The starting design is an antibody Fv modelled against a helical face and adjoining loops of the PqqA binding protein from Acetobacteraceae. All structures and binding effects described here come from predicting and evaluating complexes by computer, and none is measured.

Target sequence: MTPLTEQDSPGFTRGYRLQHDKVRDQWLIQAPERALIADPIAAIVLQLLDGKRSVASIIDELCSRFDAPRETIAHDVMALLSGLIEKRVLRL

Starting design: VH: QVQLQQPGTDLVKPGASVKLSCKASGYDFTMFIMHWVKQRPGQGLEWIGNIRPRKGTTNQNEKFKNKATLTVDKSSSTAYMHLSSLTSEDSAVYYCAIYDPDTAYWGQGTTLTVSS VL: DIVMTQSQKFMSTSVGDRVSVTCKASQNVHSLLAWYQQKPGQSPKALIYSANIRSSGVPDRFTGSGSGTDFTLTISDVQSEDLTEYFCEQSKNGVSTFGGGTKLEIK

The predicted pose of the binder on its target:
């Protein structure tokens, strides 16, 4: 598997989407036959995915808001997205 | 609930200095970059700069580098902007703001009047 | 420095109409573009971030589009409370600049 790069533009695999359950104040990844709970930080990143935005652009957006070093934000975003690509929740 | 509290008004004389405050509540003060924005009466928004609360590092609009000094006090969750050598051009509303992933939170603004 | 231009300072519209407010960046800002609404005497309120993502609590009639240098805020089914001022903001490289604003007025 080719490693994810910041120039890639991942999106949700067909049948997956992000949804907010306002009753429980939870973010869910809706899958074809189940729903997965997304932690609050992951939900922030996942809201920016549209298959067109590069990972670099997502990292830069977060850097403009969070007080954290870019390398820390990039590491965490890349780890999250790579893991979801491996699980086929996201695709390149 | 996120709030940024600013004093409503401040009246100062030309040539003086002022220290404007922005007290944050409802979130981890050190999590987000704090921004400062100027708006003169009837005019648009002008970005002054921002400050990273953890280390106090600043990024400022070149226009304001000799006018504004940004600081924070983490123990009181308060950001400060020191404006020096005030003139009538400094009469404006000054906002603090943070950009949460879902939205932006703005203070209500401090109306600074520099009067002769 | 990146200059943000809102070429229409004033636009006339009517309740129920569709109106589009434009914003042009002097350089590629990718999708690092936000839209704000400001009513007289109030602080700005966020409408759109990342060019096309609606901020929490913002009605569906507000949509953002564009990328790179050309951006549009579209208001469908204009309401009377929408007749106020709109600003774009770019935030590339941790430096922000705002457009000059576009005021929507009743026709």
């Amino acid at each position: 598997m080719t490693p994810l790069t910041e120039q890639d533009s991942p999106g949700f695999t067909r049948g997956y989407r992000l949804q907010h359950d306002k009753v429980r104040d939870q973010w869910l990844i809706q899958a074809p036959e189940r729903a997965l709970i997304a932690d609050p930080i992951a939900a922030i990143v996942l809201q920016l995915l549209d298959g067109k935005r590069s990972v670099a652009s997502i990292i830069d957006e977060l850097c403009s808001r969070f007080d954290a070093p870019r390398e820390t934000i990039a590491h965490d975003v890349m780890a999250l997205l790579s893991g979801l690509i491996e699980k086929r929740v996201l695709r390149l | 609930q996120v709030q940024l509290q600013q004093p409503g008004t401040d009246l100062v004389k030309p040539g003086a200095s002022v220290k404007l405050s922005c007290k944050a509540s409802g979130y981890d003060f050190t999590m987000f970059i704090m921004h400062w924005v100027k708006q003169r009466p009837g005019q648009g928004l002008e970005w002054i700069g921002n400050i990273r609360p953890r280390k106090g590092t600043t990024n400022q609009n070149e226009k304001f580098k000799n006018k504004a000094t940004l600081t924070v006090d983490k123990s009181s969750s308060t950001a400060y902007m020191h404006l020096s050598s005030l003139t009538s051009e400094d009469s404006a509303v000054y906002y603090c703001a943070i950009y949460d992933p879902d939205t932006a939170y703005w203070g209500q603004g401090t109306t600074l009047t520099v009067s002769s | 420095d990146i200059v943000m231009t809102q070429s229409q300072k004033f636009m006339s519209t009517s309740v129920g109409d569709r109106v589009s407010v434009t914003c042009k960046a002097s350089q590629n800002v990718h999708s690092l573009l936000a839209w704000y609404q400001q009513k007289p005497g109030q602080s700005p309120k966020a409408l759109i971030y990342s060019a096309n993502i609606r901020s929490s609590g913002v009605p569906d009639r507000f949509t953002g589009s564009g990328s790179g240098t050309d951006f549009t805020l579209t208001i469908s089914d204009v309401q009377s409370e929408d007749l106020t001022e709109y600003f774009c903001e770019q935030s590339k490289n941790g430096v922000s600049t705002f457009g000059g604003g576009t005021k929507l007025e009743i026709k």

Numbering runs sequentially along each chain shown. Binder residues are marked heavy or light, and unmarked residues belong to the target.

The heavy chain gathers around Arg65, Phe66 and Asp67, with heavy Ile33 touching all three and heavy Arg52 forming a salt bridge to Asp67. The light chain meets Arg53, Glu61 and Arg65. Each mutant is built on and compared with the best design so far, the incumbent.

What happens with glutamine in place of heavy Phe32 and lysine in place of light Leu32? The pair is predicted to weaken binding. The original side chains, in CDR-H1 and CDR-L1, rest against Phe66 and Glu61 respectively. Polar replacements may sacrifice that packing, but the mutant has no reliable pose to confirm it.

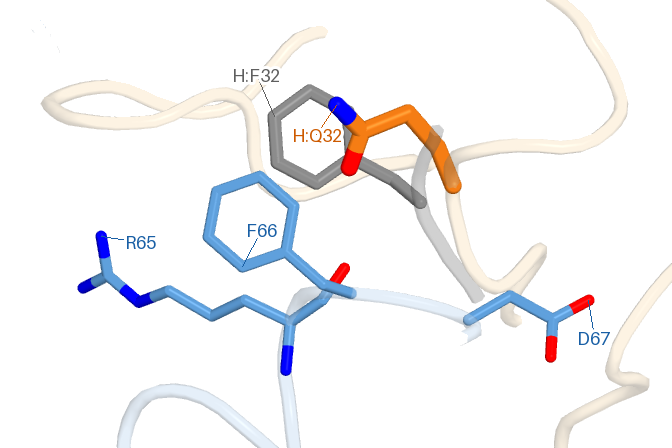
Glutamine in place of heavy Phe32 near Arg65, Phe66 and Asp67, with the old side chain gray, the new one orange and target residues blue. In every panel, a dashed line is a polar contact in that particular model; a bond that most other predictions lack is treated as absent in the text.

How does the design respond to phenylalanine in place of both heavy Ile33 and light Leu32? Computed binding goes down. Heavy Ile33, in CDR-H1, shares a backbone hydrogen bond with Arg65, while light Leu32 lies against Glu61. A rigid ring could crowd either site, although the mutant's placement is too uncertain to tell.

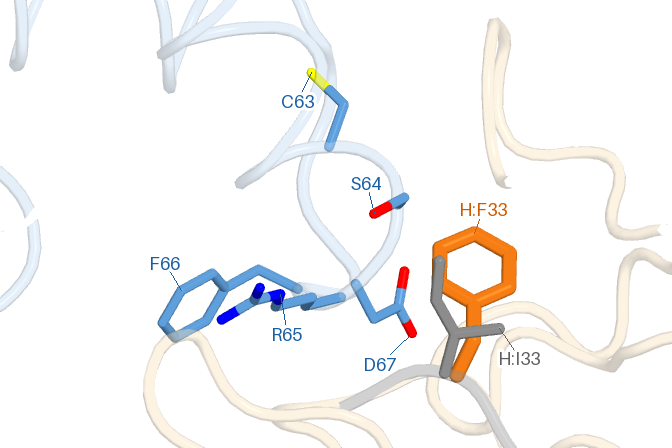
Phenylalanine in place of heavy Ile33, overlaid on the incumbent's pose beside target residues Cys63 to Asp67.

What about glutamate in place of light Ser50? This is expected to reduce affinity. The CDR-L2 serine makes a backbone hydrogen bond to Arg53 and also bonds to Glu61. No dependable pose emerges, but an acid so near Glu61 would plausibly be repelled.

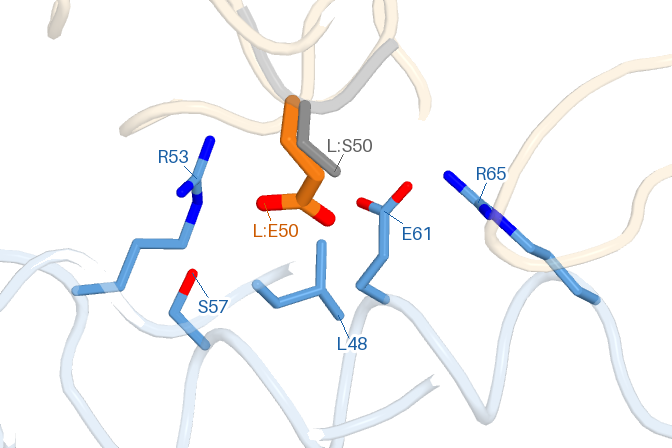
Glutamate in place of light Ser50, laid onto the incumbent's pose near Leu48, Arg53 and Glu61.

What does valine in place of heavy Ile33 do? The predicted effect is negative. Valine keeps the branching of isoleucine but is one carbon smaller, so it may cover Arg65, Phe66 and Asp67 less fully. Its actual contacts cannot be assigned with confidence.

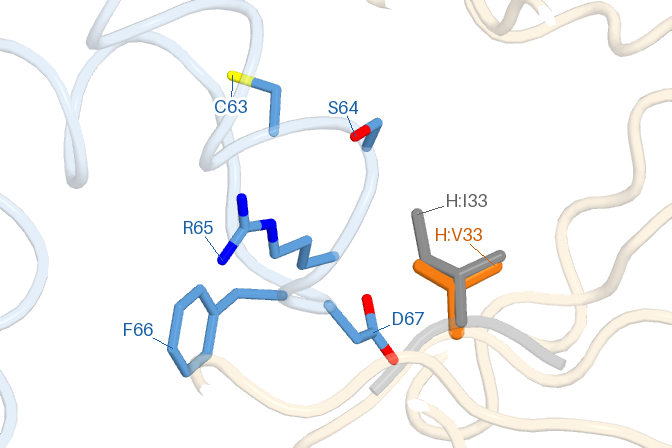
Valine in place of heavy Ile33, beside target residues Cys63 to Asp67.

How does tryptophan in place of heavy Ile33 fare alongside leucine in place of light Ile53? Together they are predicted to weaken binding. Light Ile53, in CDR-L2, only grazes Gln47, so suspicion falls on the bulky ring at the more central heavy position. With a combined change and no trustworthy pose, that remains an inference.

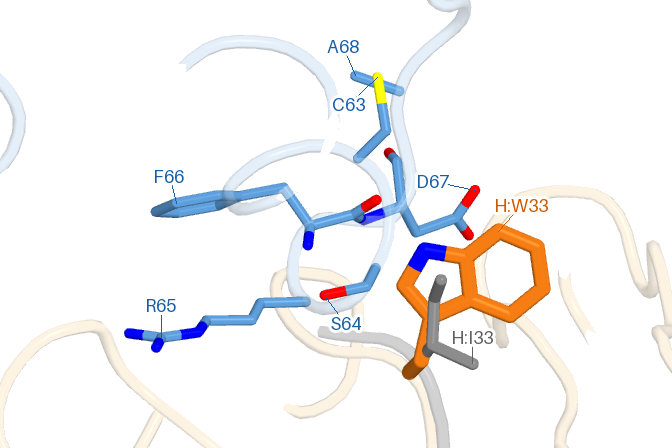
Tryptophan in place of heavy Ile33, superimposed on the incumbent's pose beside target residues Cys63 to Ala68.

What follows from tyrosine in place of light Ser31? Computed binding goes up sharply, and this mutant replaces the starting design as the incumbent. The CDR-L1 serine hydrogen-bonds to Arg53, whereas tyrosine lies against that residue. Arginine offers a flat charged group and a carbon stem that suit a ring, and reaching further into this patch than serine may be what helps.

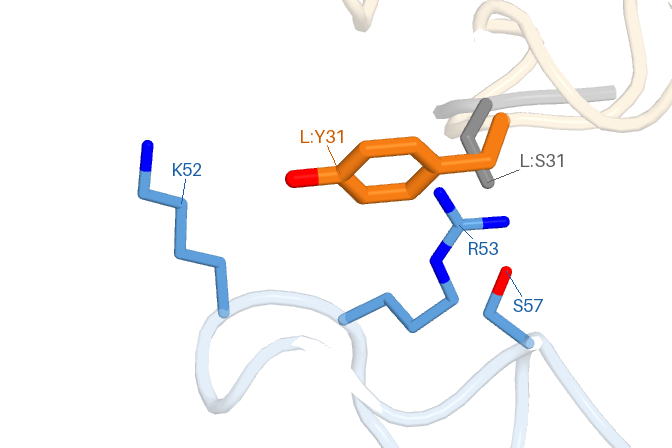
Tyrosine in place of light Ser31, near Lys52, Arg53 and Ser57.

What if histidine stands in place of heavy Met31 and aspartate in place of heavy Tyr99? This is expected to reduce affinity greatly. In CDR-H1, histidine keeps the backbone bond with Asp67 but loses methionine's packing against Phe66. In CDR-H3, aspartate still touches Arg65, yet forms no salt bridge. Lost nonpolar surface at either position could be responsible.

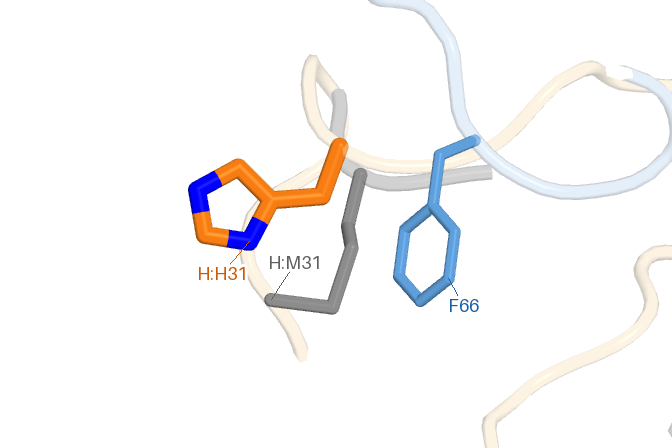
Histidine in place of heavy Met31, beside Phe66.

Where do tryptophan in place of heavy Phe32 and threonine in place of light Ser50 lead? The predicted effect is strongly negative. Tryptophan retains contact with Phe66 and adds Arg65. Threonine presses against Leu48 and Glu61 but gives up serine's hydrogen bonds to Arg53 and Glu61. The added contact may be poor compensation for those bonds, or the larger ring may fit awkwardly.

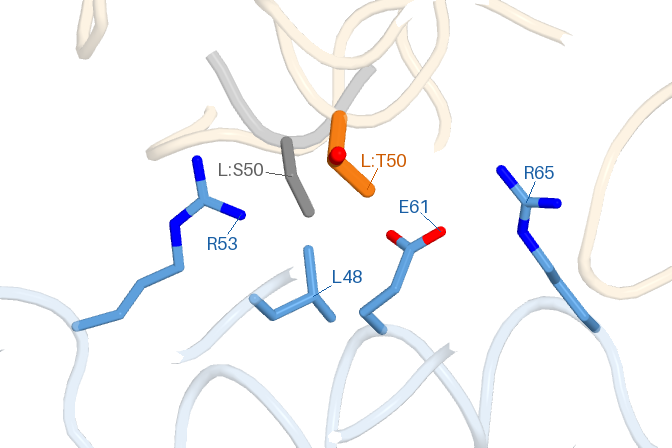
Threonine in place of light Ser50, among Leu48, Arg53, Glu61 and Arg65.

What comes of leucine in place of heavy Phe32 with tryptophan in place of light Ile53? Computed binding goes down steeply. Leucine still meets Phe66, and tryptophan turns a glancing contact into packing against Gln47 and a hydrogen bond to its backbone. These contacts do not explain the loss.

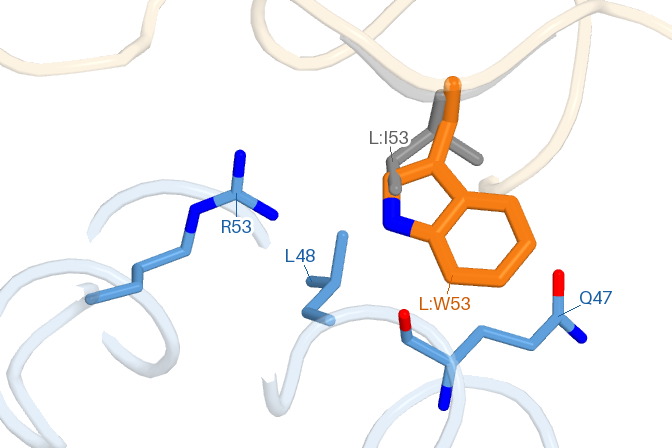
Tryptophan in place of light Ile53, near Gln47, Leu48 and Arg53.

How does CDR-H3 take glycine in place of heavy Asp100 and glutamate in place of heavy Asp102? The pair is predicted to strengthen binding, and both substitutions join the incumbent. The contacts offer no clear reason. Glycine only brushes Arg65, where aspartate has a backbone hydrogen bond, and glutamate trades a faint touch on Gln47 for a spot near the like-charged Asp25. Removing a charge or freeing the loop might outweigh these costs.

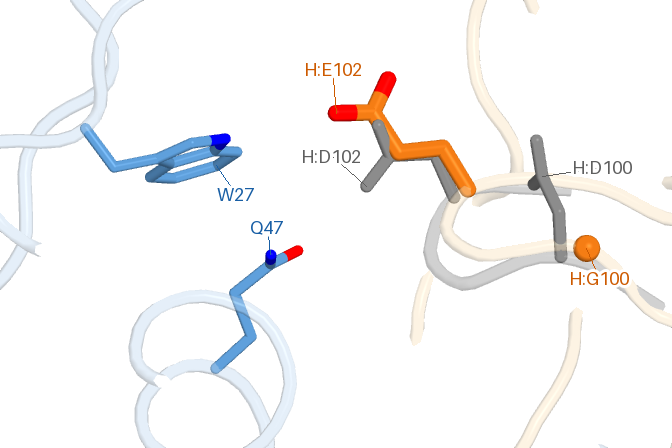
Glutamate in place of heavy Asp102 and glycine in place of heavy Asp100, with Trp27 and Gln47.

What about isoleucine in place of heavy Met31 together with lysine in place of light Ser50? They are expected to reduce affinity markedly, and the mutant cannot be positioned reliably. Branched isoleucine may not settle against Phe66 as flexible methionine does, and lysine may be too long for serine's niche by Arg53 and Glu61.

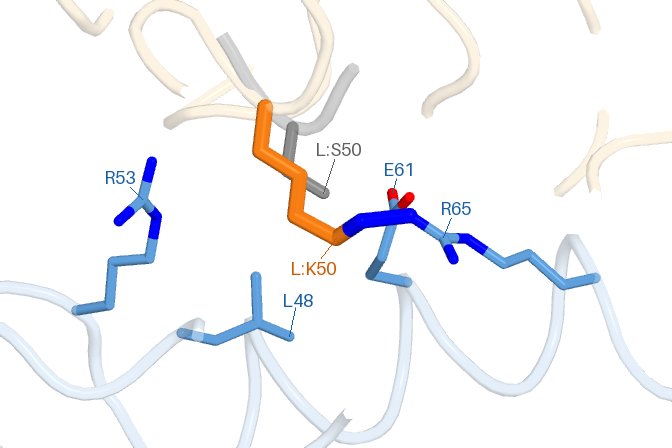
Lysine in place of light Ser50, among Leu48, Arg53, Glu61 and Arg65.

What is the effect of leucine in place of light Tyr49, a framework residue? Computed binding stays about level, so the incumbent stands. Leucine keeps little of tyrosine's contact with Arg65, and the backbone hydrogen bond from heavy Pro101 to Arg65 also disappears. Why these losses cost so little is unclear.

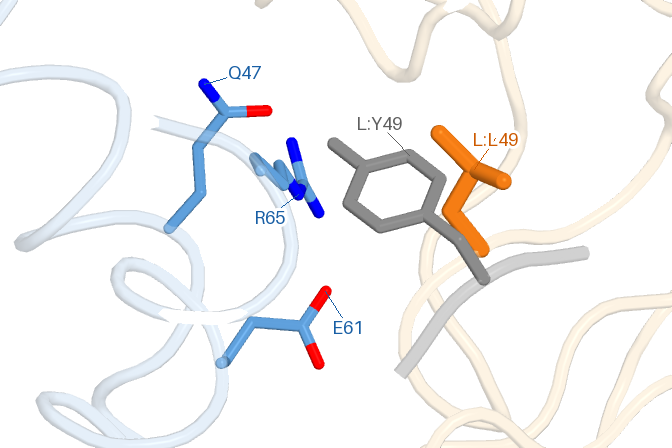
Leucine in place of light Tyr49, near Gln47, Glu61 and Arg65.

How do aspartate in place of light Tyr31 and leucine in place of light Ser91 compare with the incumbent? The predicted effect is roughly neutral, and neither is kept. Aspartate exchanges packing against Arg53 for a hydrogen bond to Ser57, while the CDR-L3 leucine, like serine, hardly reaches Ser64. A ring may therefore be just one way to engage the patch around Arg53.

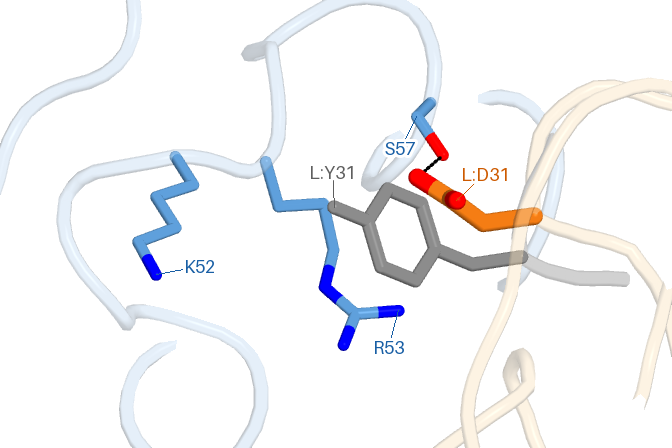
Aspartate in place of light Tyr31, near Lys52, Arg53 and Ser57.

What happens with leucine in place of heavy Pro101 and threonine in place of light Ser91? The pair is expected to enhance affinity, and both are carried forward. In the incumbent, the CDR-H3 proline rests on Ile44 and makes a backbone hydrogen bond to Arg65. Leucine preserves both interactions and also reaches Phe66, whereas threonine stays at the fringe of Ser64. Fuller hydrophobic packing is the likelier cause, though neither substitution is tested alone.

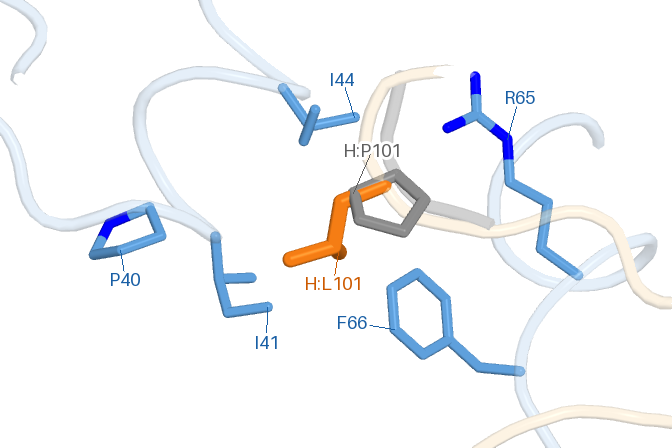
Leucine in place of heavy Pro101, near Pro40, Ile41, Ile44, Arg65 and Phe66.

How does CDR-L2 take glutamine in place of light Ser50 and lysine in place of light Asn52? They are predicted to weaken binding considerably. Glutamine maintains hydrogen bonds to Arg53 and Glu61 and adds packing against Leu48 and Glu61. However, lysine loses asparagine's bond to Arg53 without finding a stable partner, and light Ile53 loses its contact with Leu48. Crowding by glutamine, or repulsion between lysine and Arg53, could be the cause.

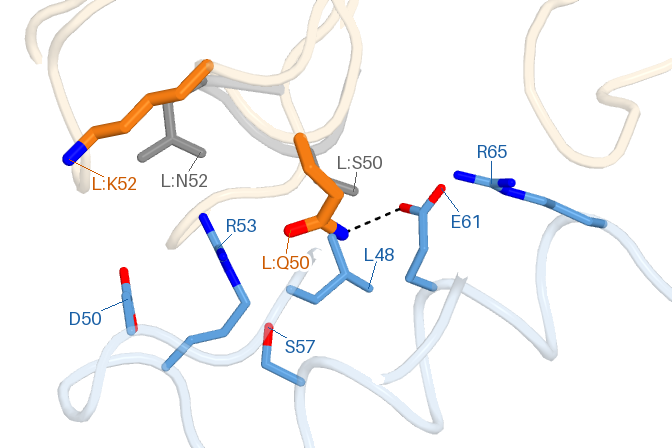
Glutamine in place of light Ser50 and lysine in place of light Asn52, near Leu48, Asp50, Arg53 and Glu61.

The best design overall carries glycine in place of heavy Asp100, leucine in place of heavy Pro101, glutamate in place of heavy Asp102, tyrosine in place of light Ser31 and threonine in place of light Ser91. Its interface is modelled with confidence, and its predicted binding is far stronger than that of the starting design.

Final design: VH: QVQLQQPGTDLVKPGASVKLSCKASGYDFTMFIMHWVKQRPGQGLEWIGNIRPRKGTTNQNEKFKNKATLTVDKSSSTAYMHLSSLTSEDSAVYYCAIYGLETAYWGQGTTLTVSS VL: DIVMTQSQKFMSTSVGDRVSVTCKASQNVHYLLAWYQQKPGQSPKALIYSANIRSSGVPDRFTGSGSGTDFTLTISDVQSEDLTEYFCEQTKNGVSTFGGGTKLEIK

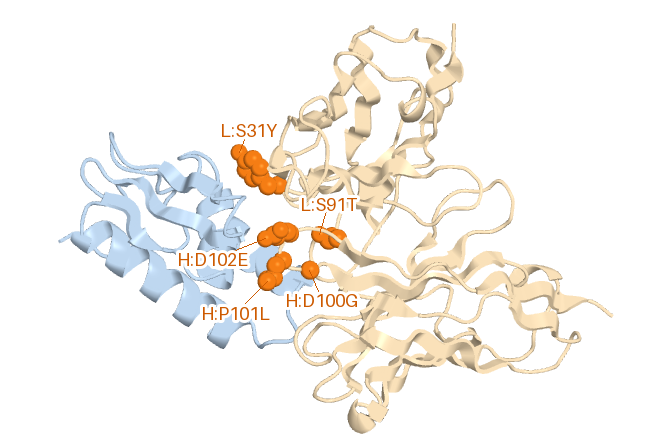
The whole final complex, with the target pale blue, the binder pale orange and side chains that differ from the start as orange spheres.

Against this target, the predictions favor a close fit around Arg65, Phe66 and Asp67. Heavy Met31, Phe32 and Ile33 supply nonpolar packing and backbone hydrogen bonds, and every mutant that alters one has weaker computed binding, although only heavy Ile33 is changed in isolation. Heavy Arg52 and heavy Arg54 hold Asp67 in the models but are never varied. In CDR-H3, the favored combination has a leucine at heavy position 101 spanning Ile44 and Phe66, flanked by glycine and glutamate.

On the light chain, the clearest predicted gain comes from tyrosine at position 31 against Arg53, with aspartate a possible alternative. The models also favor keeping the small hydrogen-bonding side chains of light Ser50 and light Asn52 by Arg53 and Glu61. They argue against enlarging or charging light position 50, resizing heavy Ile33, or giving up nonpolar packing around Arg65 and Phe66 for polar side chains.